Editing a minibinder against adenosylmethionine decarboxylase

The target was adenosylmethionine decarboxylase from Pseudomonadota.

Target sequence: MDGLHLTADLYDCQCPAAWLVDAQALAALCNQAVADAGLTRMHDSWVPFPGHNGQPGGVTGVVLLAESHVAIHTWPELGHVTLDVYVCNFSGDNSAKAQQVVDTLVGALQPRRCQHQRLQRGSLQTGQGTAAGLPR

Starting minibinder: SMYKLAKETLEAYKEGKLKPGKAPLRVPRNELKKGIKDKRVSEKAKRKYRKVLKEVEEFMRKLREAQ

Predicted structure:
């Protein structure tokens, strides 16, 4: 079973501050991105954090999909967001849908700089016997 | 909450802080539409939502036409 894990690190997001501090707003954004991509939400959970040093706190949240997820964390004091989208390609190719979720979130949050990664997951694991011990 | 977010986003566009052609207004628009149809939402709140929704849709139209 092949999985695709997309990550994005967003810096200096230019969106209104409410996107980064308001758990309900961020939930609506993520749930809409999932729906727009044609993915099915099973559950979601959102945790707003208290502020520090007079700065509003961030939000951590997840959207659980069938065999998949979206996860997001915000640091409003930096305008920073980290997010990841994992999809499983068991019932078809969900890679374009996962990329669409990332693109939707980035477009709404409008970072000045992004770093992205794309990781293949779960296709080559052969157990614990591959402990390499070679590096010093 | 989407009412305030929509207004703040429109203000950010008017101030030139957001890139044209992006859809930061799409989520607020859709959530306002849901609130207008929700029979549990008061008519007073629905009137506010309709006013802001009209502003959101007009601004989104202007963004499309600036091509």
């Amino acid at each position: 079973m092949d999985g695709l894990h997309l990550t994005a690190d967003l810096y200096d997001c230019q969106c209104p501050a409410a996107w980064l501090v308001d758990a309900q707003a961020l939930a609506a954004l993520c749930n809409q991105a999932v729906a727009d991509a044609g993915l099915t939400r099973m559950h979601d959970s959102w945790v707003p954090f208290p502020g520090h040093n007079g700065q509003p706190g961030g939000v951590t949240g997840v959207v659980l999909l069938a065999e998949s997820h979206v996860a997001i964390h915000t640091w409003p004091e930096l305008g920073h967001v980290t997010l990841d989208v994992y999809v499983c390609n068991f019932s078809g190719d969900n890679s374009a849908k996962a990329q669409q979720v990332v693109d939707t979130l980035v477009g709404a949050l409008q970072p000045r700089r992004c770093q992205h990664q794309r990781l293949q997951r779960g296709s080559l694991q052969t157990g614990q016997g591959t402990a390499a011990g070679l590096p010093r | 909450s989407m009412y305030k977010l929509a207004k703040e986003t429109l203000e950010a566009y008017k101030e030139g802080k957001l890139k044209p052609g992006k859809a930061p207004l799409r989520v607020p628009r859709n959530e306002l539409k849901k609130g207008i149809k929700d029979k549990r939402v008061s008519e007073k709140a629905k009137r506010k939502y309709r006013k802001v929704l009209k502003e959101v849709e007009e601004f989104m139209r202007k963004l499309r036409e600036a091509q």

All structures and binding outcomes described here were predicted by computer, not measured.

The first variant combined E8Y and Y13M, and the modelled interaction got weaker. In the starting design, E8 on the binder's first helix rested against target P16, while Y13 only grazed target Q110. The variant could not be placed reliably on the target, so no new contacts were available to explain the drop.

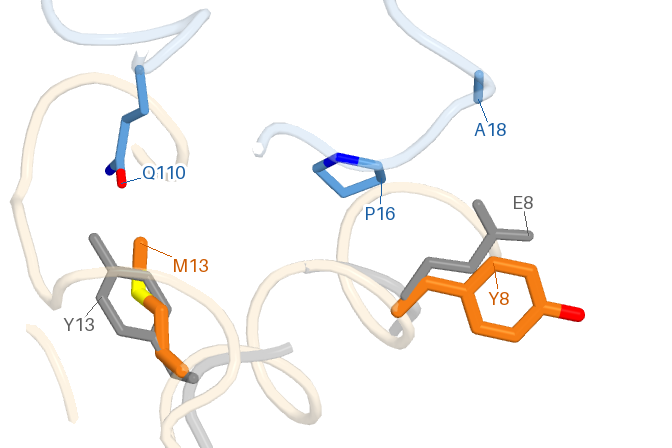
E8Y and Y13M with target P16, A18 and Q110, showing old side chains in gray, new ones in orange and target residues in blue. The close-ups each come from a single predicted structure, whose polar contacts are dashed; the text follows the consensus of the predictions, so the two can differ.

E8M with Y13H was predicted to be strongly deleterious. The same binder positions, beside target P16 and Q110, received different side chains, and again no dependable pose emerged. Either edit could have been responsible.

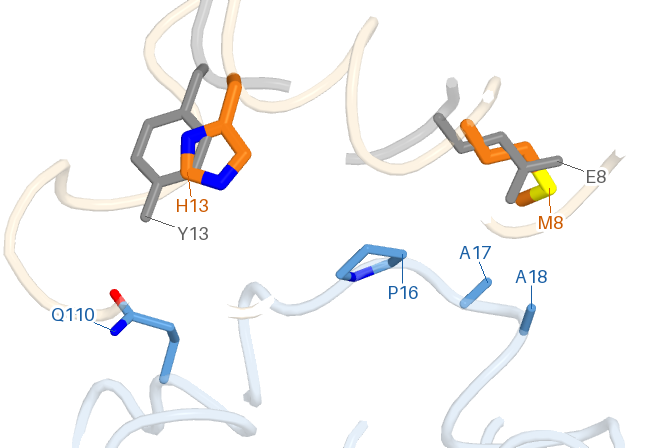
E8M and Y13H with target P16, A17, A18 and Q110.

M2T and P24M together were predicted to be neutral. Shortening binder M2 to threonine gave up its contact with target A25. On the second helix, methionine settled against target A108, which the proline had only skimmed. Binder L5 also reached target A25, so gains and losses may have balanced. The starting sequence remained the working design.

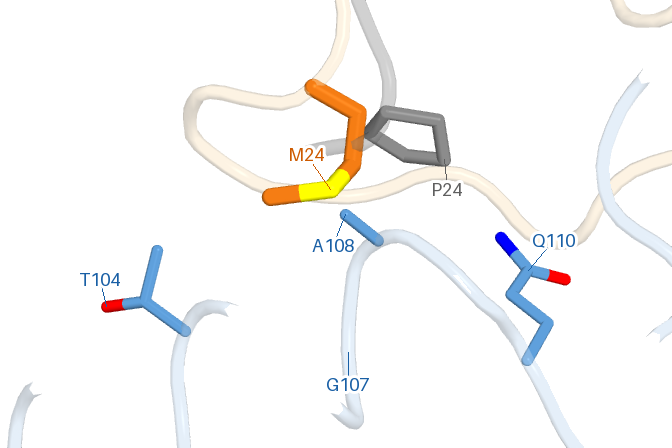
P24M with target T104, G107, A108 and Q110.

Pairing K19L with K34S made the binder less likely to bind, by the model. K19, in the binder's loop, had lain against target Q110 and hydrogen bonded to it through the backbone, whereas K34 had no lasting contact. Leucine can offer the same backbone bond, and with the new pose uncertain, the cause stayed unclear.

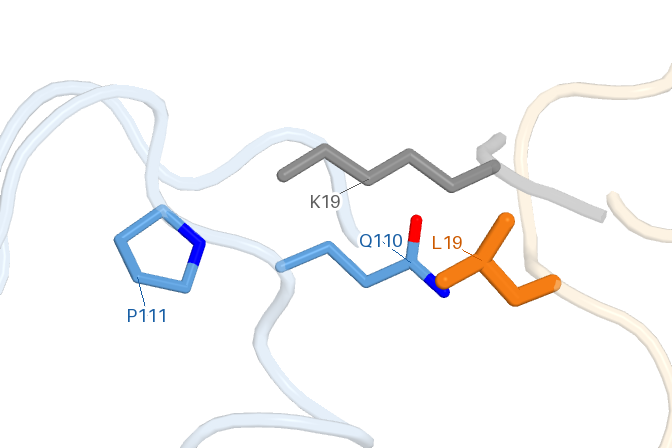
K19L with target Q110 and P111.

With A23L and R64E, the modelled interaction became much stronger. A23, on the binder's second helix, had made no consistent contact, but leucine nestled against target L29, Q32, A33 and T104. A branched hydrocarbon suits this largely nonpolar patch, where it can shield surface from water. Binder T9 also gained a hydrogen bond to target W19. Position 64, on the third helix, stayed clear of the target. Leucine was the more obvious explanation, although it was not tested alone. Both edits entered the working design.

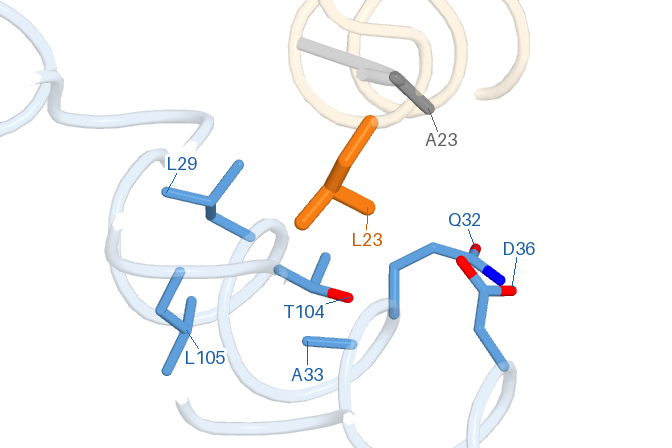
A23L with target L29, Q32, A33, D36, T104 and L105, the old binder laid onto the new pose.

Y13N plus N30F left the binder far less likely to bind, by the model. Binder N30 had hydrogen bonded to target Q32, which a phenylalanine side chain cannot do, and Y13N removed a ring at the edge of the interface. No trustworthy pose was found to show which change mattered.

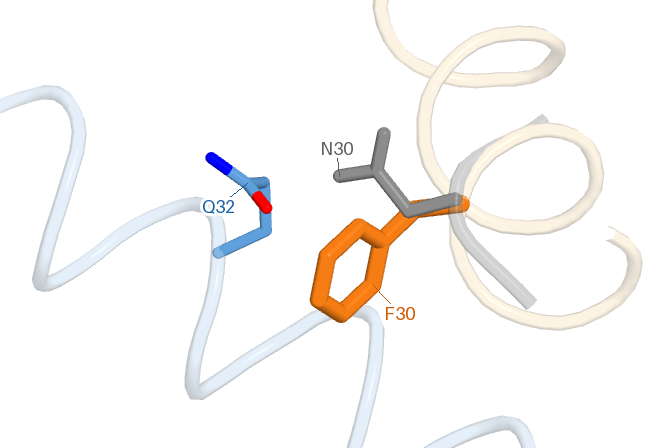
N30F with target Q32.

The prediction for L18M and L23Y was strongly deleterious. In the binder's loop, methionine kept leucine's contacts with target C15 and Q110 but traded Q14 for P16. Tyrosine at 23 covered the same patch as leucine and added hydrogen bonds to target D36 and the backbone of Q32 and A33. These apparent gains did not explain the result. Burying a bulky ring and its hydroxyl may have carried a cost, or the fault may have lain in the loop.

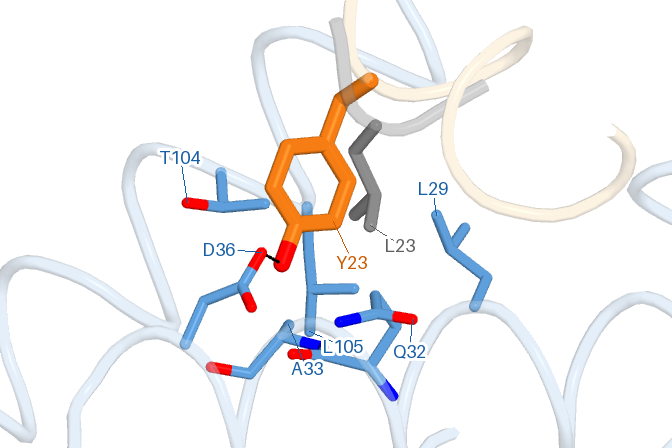
L23Y with target L29, Q32, A33, D36, T104 and L105.

L18T and K19N weakened the modelled interaction sharply. Threonine made a backbone hydrogen bond to target Q110 but lost leucine's packing against Q14, C15 and Q110, and asparagine lost the backbone bond that K19 had made. On the first helix, M2 left target A25 and T9 lost its bond to target W19. The smaller, polar loop residues may have changed how the whole binder sat.

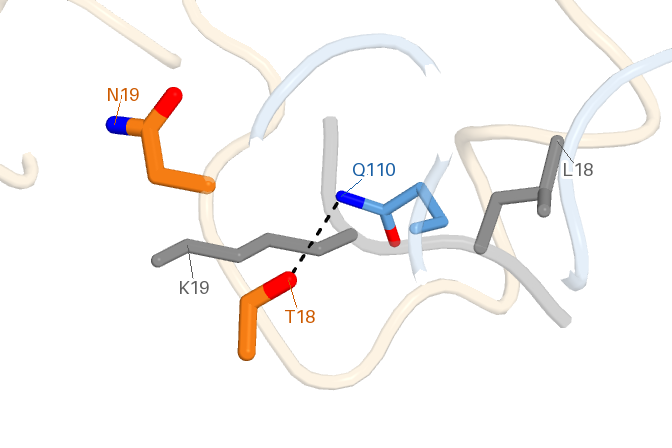
L18T and K19N with target Q110, the old binder laid onto the new pose.

P28A with E57K made the binder much more likely to bind, by the model. Binder P28 had touched target W19, yet neither the new alanine nor position 57 on the third helix held any contact. The gains came elsewhere: binder M2 reached target W19, and L23 extended to target L105 and A108. Proline lacks the backbone NH that helices use for hydrogen bonding, so removing it may have let the second helix sit better, though the charge reversal could also have helped. Both edits were carried into the working design.

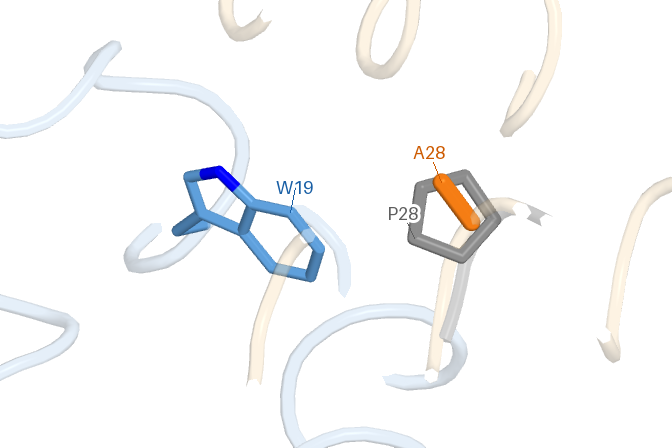
P28A with target W19.

L5D and Y13I were predicted to be highly deleterious, and the variant had no reliable pose. Binder L5 had leaned on target A18 and W19, a nonpolar surface that would offer little to a charged aspartate. That was a plausible cause, but Y13 was lost at the same time.

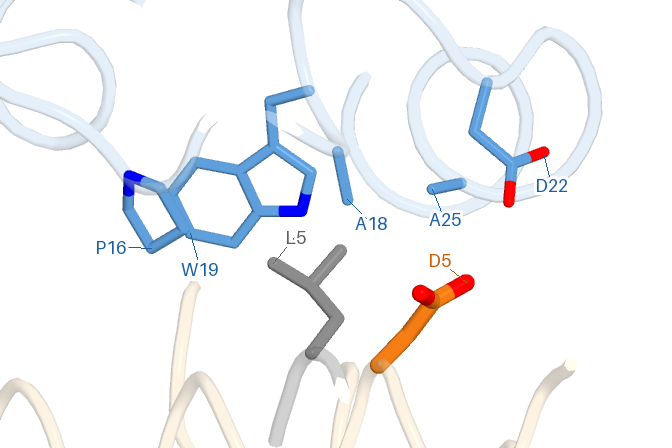
L5D with target P16, A18, W19, D22 and A25.

After L5M and Y13F, the modelled interaction was weaker. Methionine still met target A18 and W19, and phenylalanine brushed target Q110 as tyrosine had. Nearby, however, binder M2 slipped off target W19, L23 off target A108 and P24 off target L29. Even these conservative edits seemed to disturb the surrounding fit.

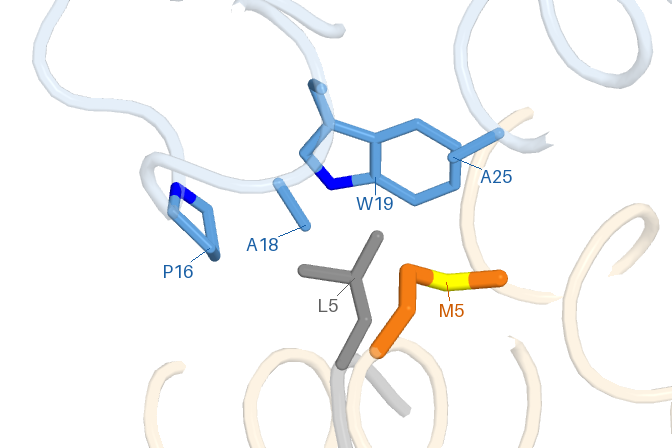
L5M with target P16, A18, W19 and A25.

Combining L5I and L23N made binding far less likely, by the model, and left the pose uncertain. Asparagine put a polar amide where leucine had covered the patch around target L29, A33 and L105, probably a poor match. Isoleucine, which branches close to the backbone, may also have fitted less well against target A18 and W19.

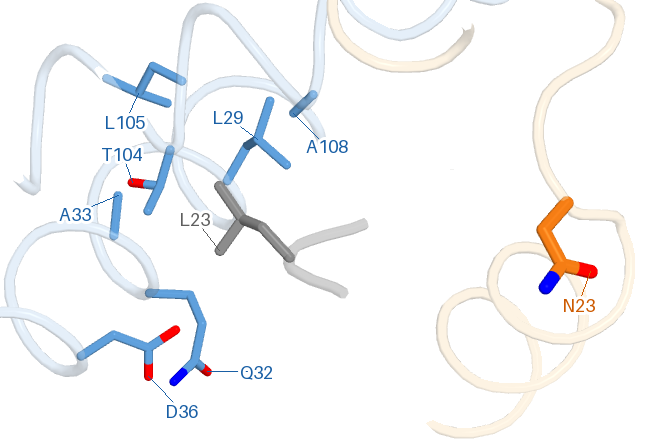
L23N with target L29, Q32, A33, D36, T104, L105 and A108, the variant laid onto the earlier design's pose.

For P24R with R26N, the predicted effect was severely deleterious. Arginine at 24 kept proline's contacts with target W19 and A108, lost L29, and hydrogen bonded to Q110 and the A108 backbone. Asparagine at 26 replaced a salt bridge to target D36 with a hydrogen bond. Meanwhile, binder L18 came away from target Q14 and C15, and T9 lost its bond to target W19. The long arginine may have crowded the neighboring loop.

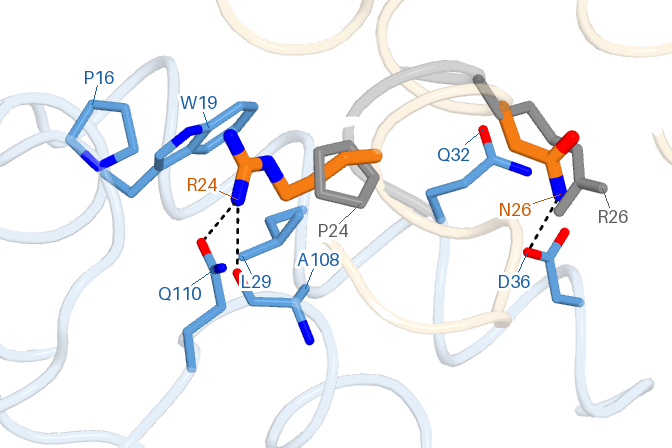
P24R and R26N with target P16, W19, L29, Q32, D36, A108 and Q110.

K19I and R26N left the modelled interaction about the same, and neither was kept. Isoleucine preserved the backbone bond to target Q110, which needs no particular side chain. Asparagine stayed against target Q32 but lost D36. The salt bridge therefore looked dispensable, pointing toward P24R as the main problem in the previous variant.

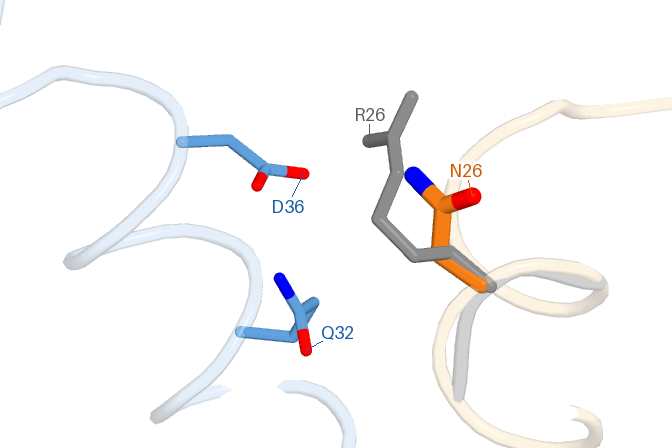
R26N with target Q32 and D36.

L23A together with N30H was predicted to be neutral and was not adopted. Alanine barely reached the patch that leucine had covered, and histidine lost the hydrogen bond to target Q32. The contacts did not explain why this cost so little. The result cautioned against crediting leucine alone for the earlier gain, or treating it as essential once P28A and E57K were present.

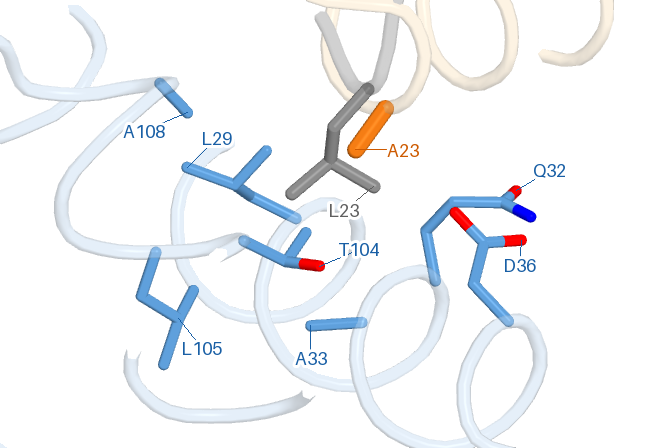
L23A with target L29, Q32, A33, D36, T104, L105 and A108.

E8H and L18F produced a much weaker modelled interaction. Histidine only grazed target P16, where glutamate had rested. Phenylalanine kept target C15 and Q110 and reached P16 and A108, but left Q14. Binder K19 lost its backbone bond to Q110, and M2 lost target W19 and A25. The larger ring may have displaced the loop.

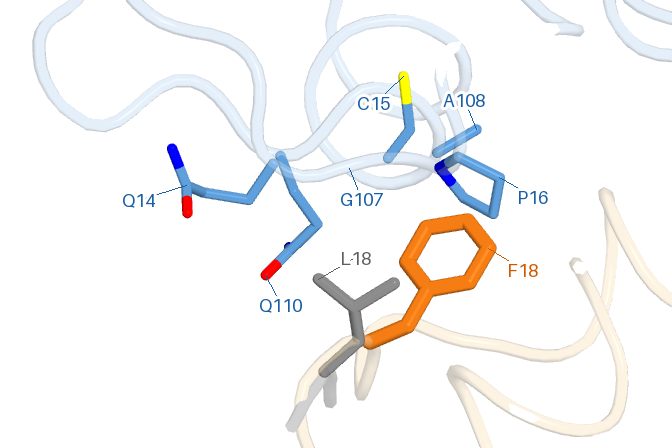
L18F with target Q14, C15, P16, G107, A108 and Q110.

A binder carrying L5F and N30F was less likely to bind, by the model. Phenylalanine at 5 stayed on target W19 and exchanged A18 for A25 and L29. Around it, binder T9 lost its hydrogen bond to W19, M2 left W19, and L23 left target L105. Phenylalanine at 30 gave up the bond to target Q32 and found no other partner.

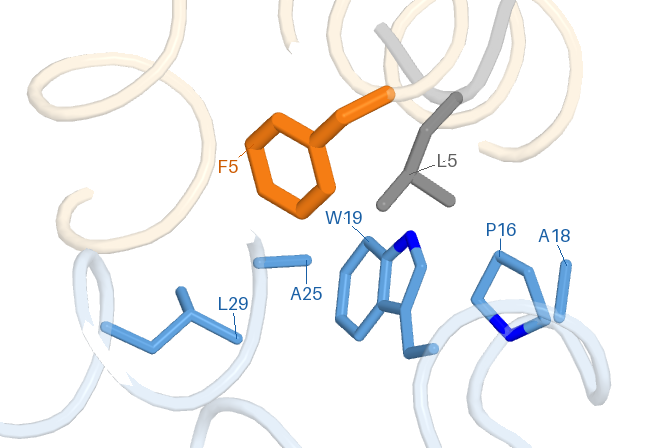
L5F with target P16, A18, W19, A25 and L29.

When L5F was paired with E8Q, the prediction was neutral, and the working design stayed as it was. The ring made the same contacts with the same rearrangements around it, while glutamine lightly touched target P16, A18 and W19. Position 5 could evidently hold an aromatic residue. The previous drop may have come from leaving F30 exposed, unless E8Q was compensating here.

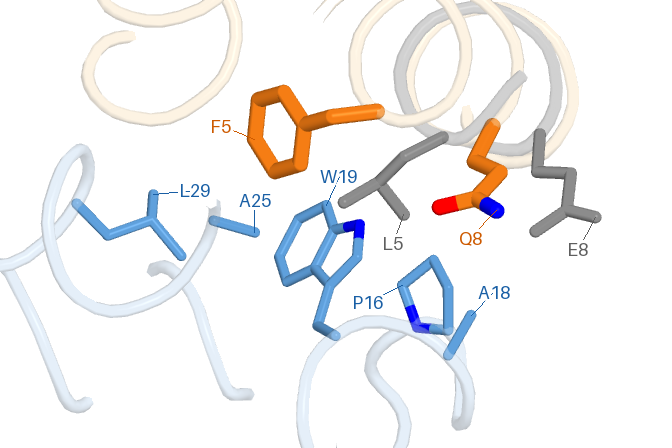
L5F and E8Q with target P16, A18, W19, A25 and L29.

M2R and Y13F greatly weakened the modelled interaction. Methionine had lain against target W19 and A25, but the charged arginine left that nonpolar surface and only skimmed target Q24. F13 remained marginal at target Q110, while binder L23 lost target L105 and P24 lost target L29. Since M2T had been tolerated in an earlier background, lost methionine packing was probably not the whole explanation. The new charge or the missing tyrosine hydroxyl may have contributed.

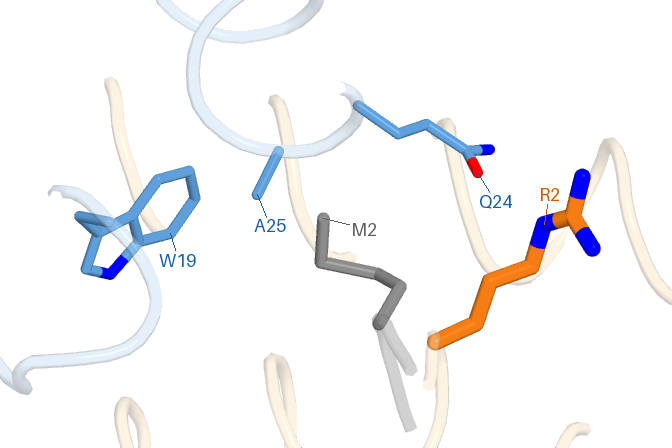
M2R with target W19, Q24 and A25.

The best design carried A23L, P28A, E57K and R64E. It had a confidently modelled interface and was predicted to be far more likely to bind than the starting design.

Final sequence: SMYKLAKETLEAYKEGKLKPGKLPLRVARNELKKGIKDKRVSEKAKRKYRKVLKEVKEFMRKLEEAQ

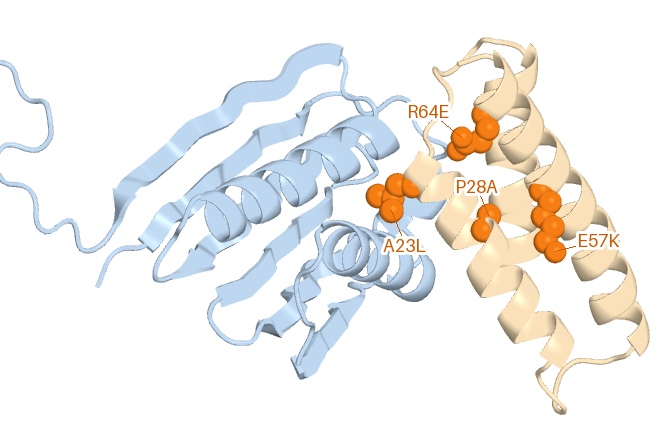
The final complex, with the target in pale blue, the binder in pale orange and side chains that differ from the start as orange spheres.

For this target, the predictions favored nonpolar coverage of W19 and the neighboring helical surface, supplied by binder M2, L5, P24 and V27, with T9 hydrogen bonding to W19. Leucine at binder position 23 suited the patch around target L29, A33, T104, L105 and A108, although alanine was tolerated. Alanine at binder 28 was favored over proline, together with lysine at 57, and glutamate at 64 came along with L23.

In the loop, the predictions favored leucine at 18 against target Q14, C15 and Q110, and a backbone at 19 positioned to bond with Q110. Tyrosine at 13 was worth keeping despite its slight contact, since every variant that replaced it or L18 fared worse. The polar contacts of binder R26 and N30 with target D36 and Q32 appeared more negotiable.

With the caveat that every edit was tested in a pair, the predictions argued against arginine at binder 2 or 24, aspartate at 5, tyrosine or asparagine at 23, phenylalanine at 30, and tyrosine, methionine or histidine at 8. They favored a close, mostly nonpolar fit, and extra hydrogen bonds did not guarantee a better design.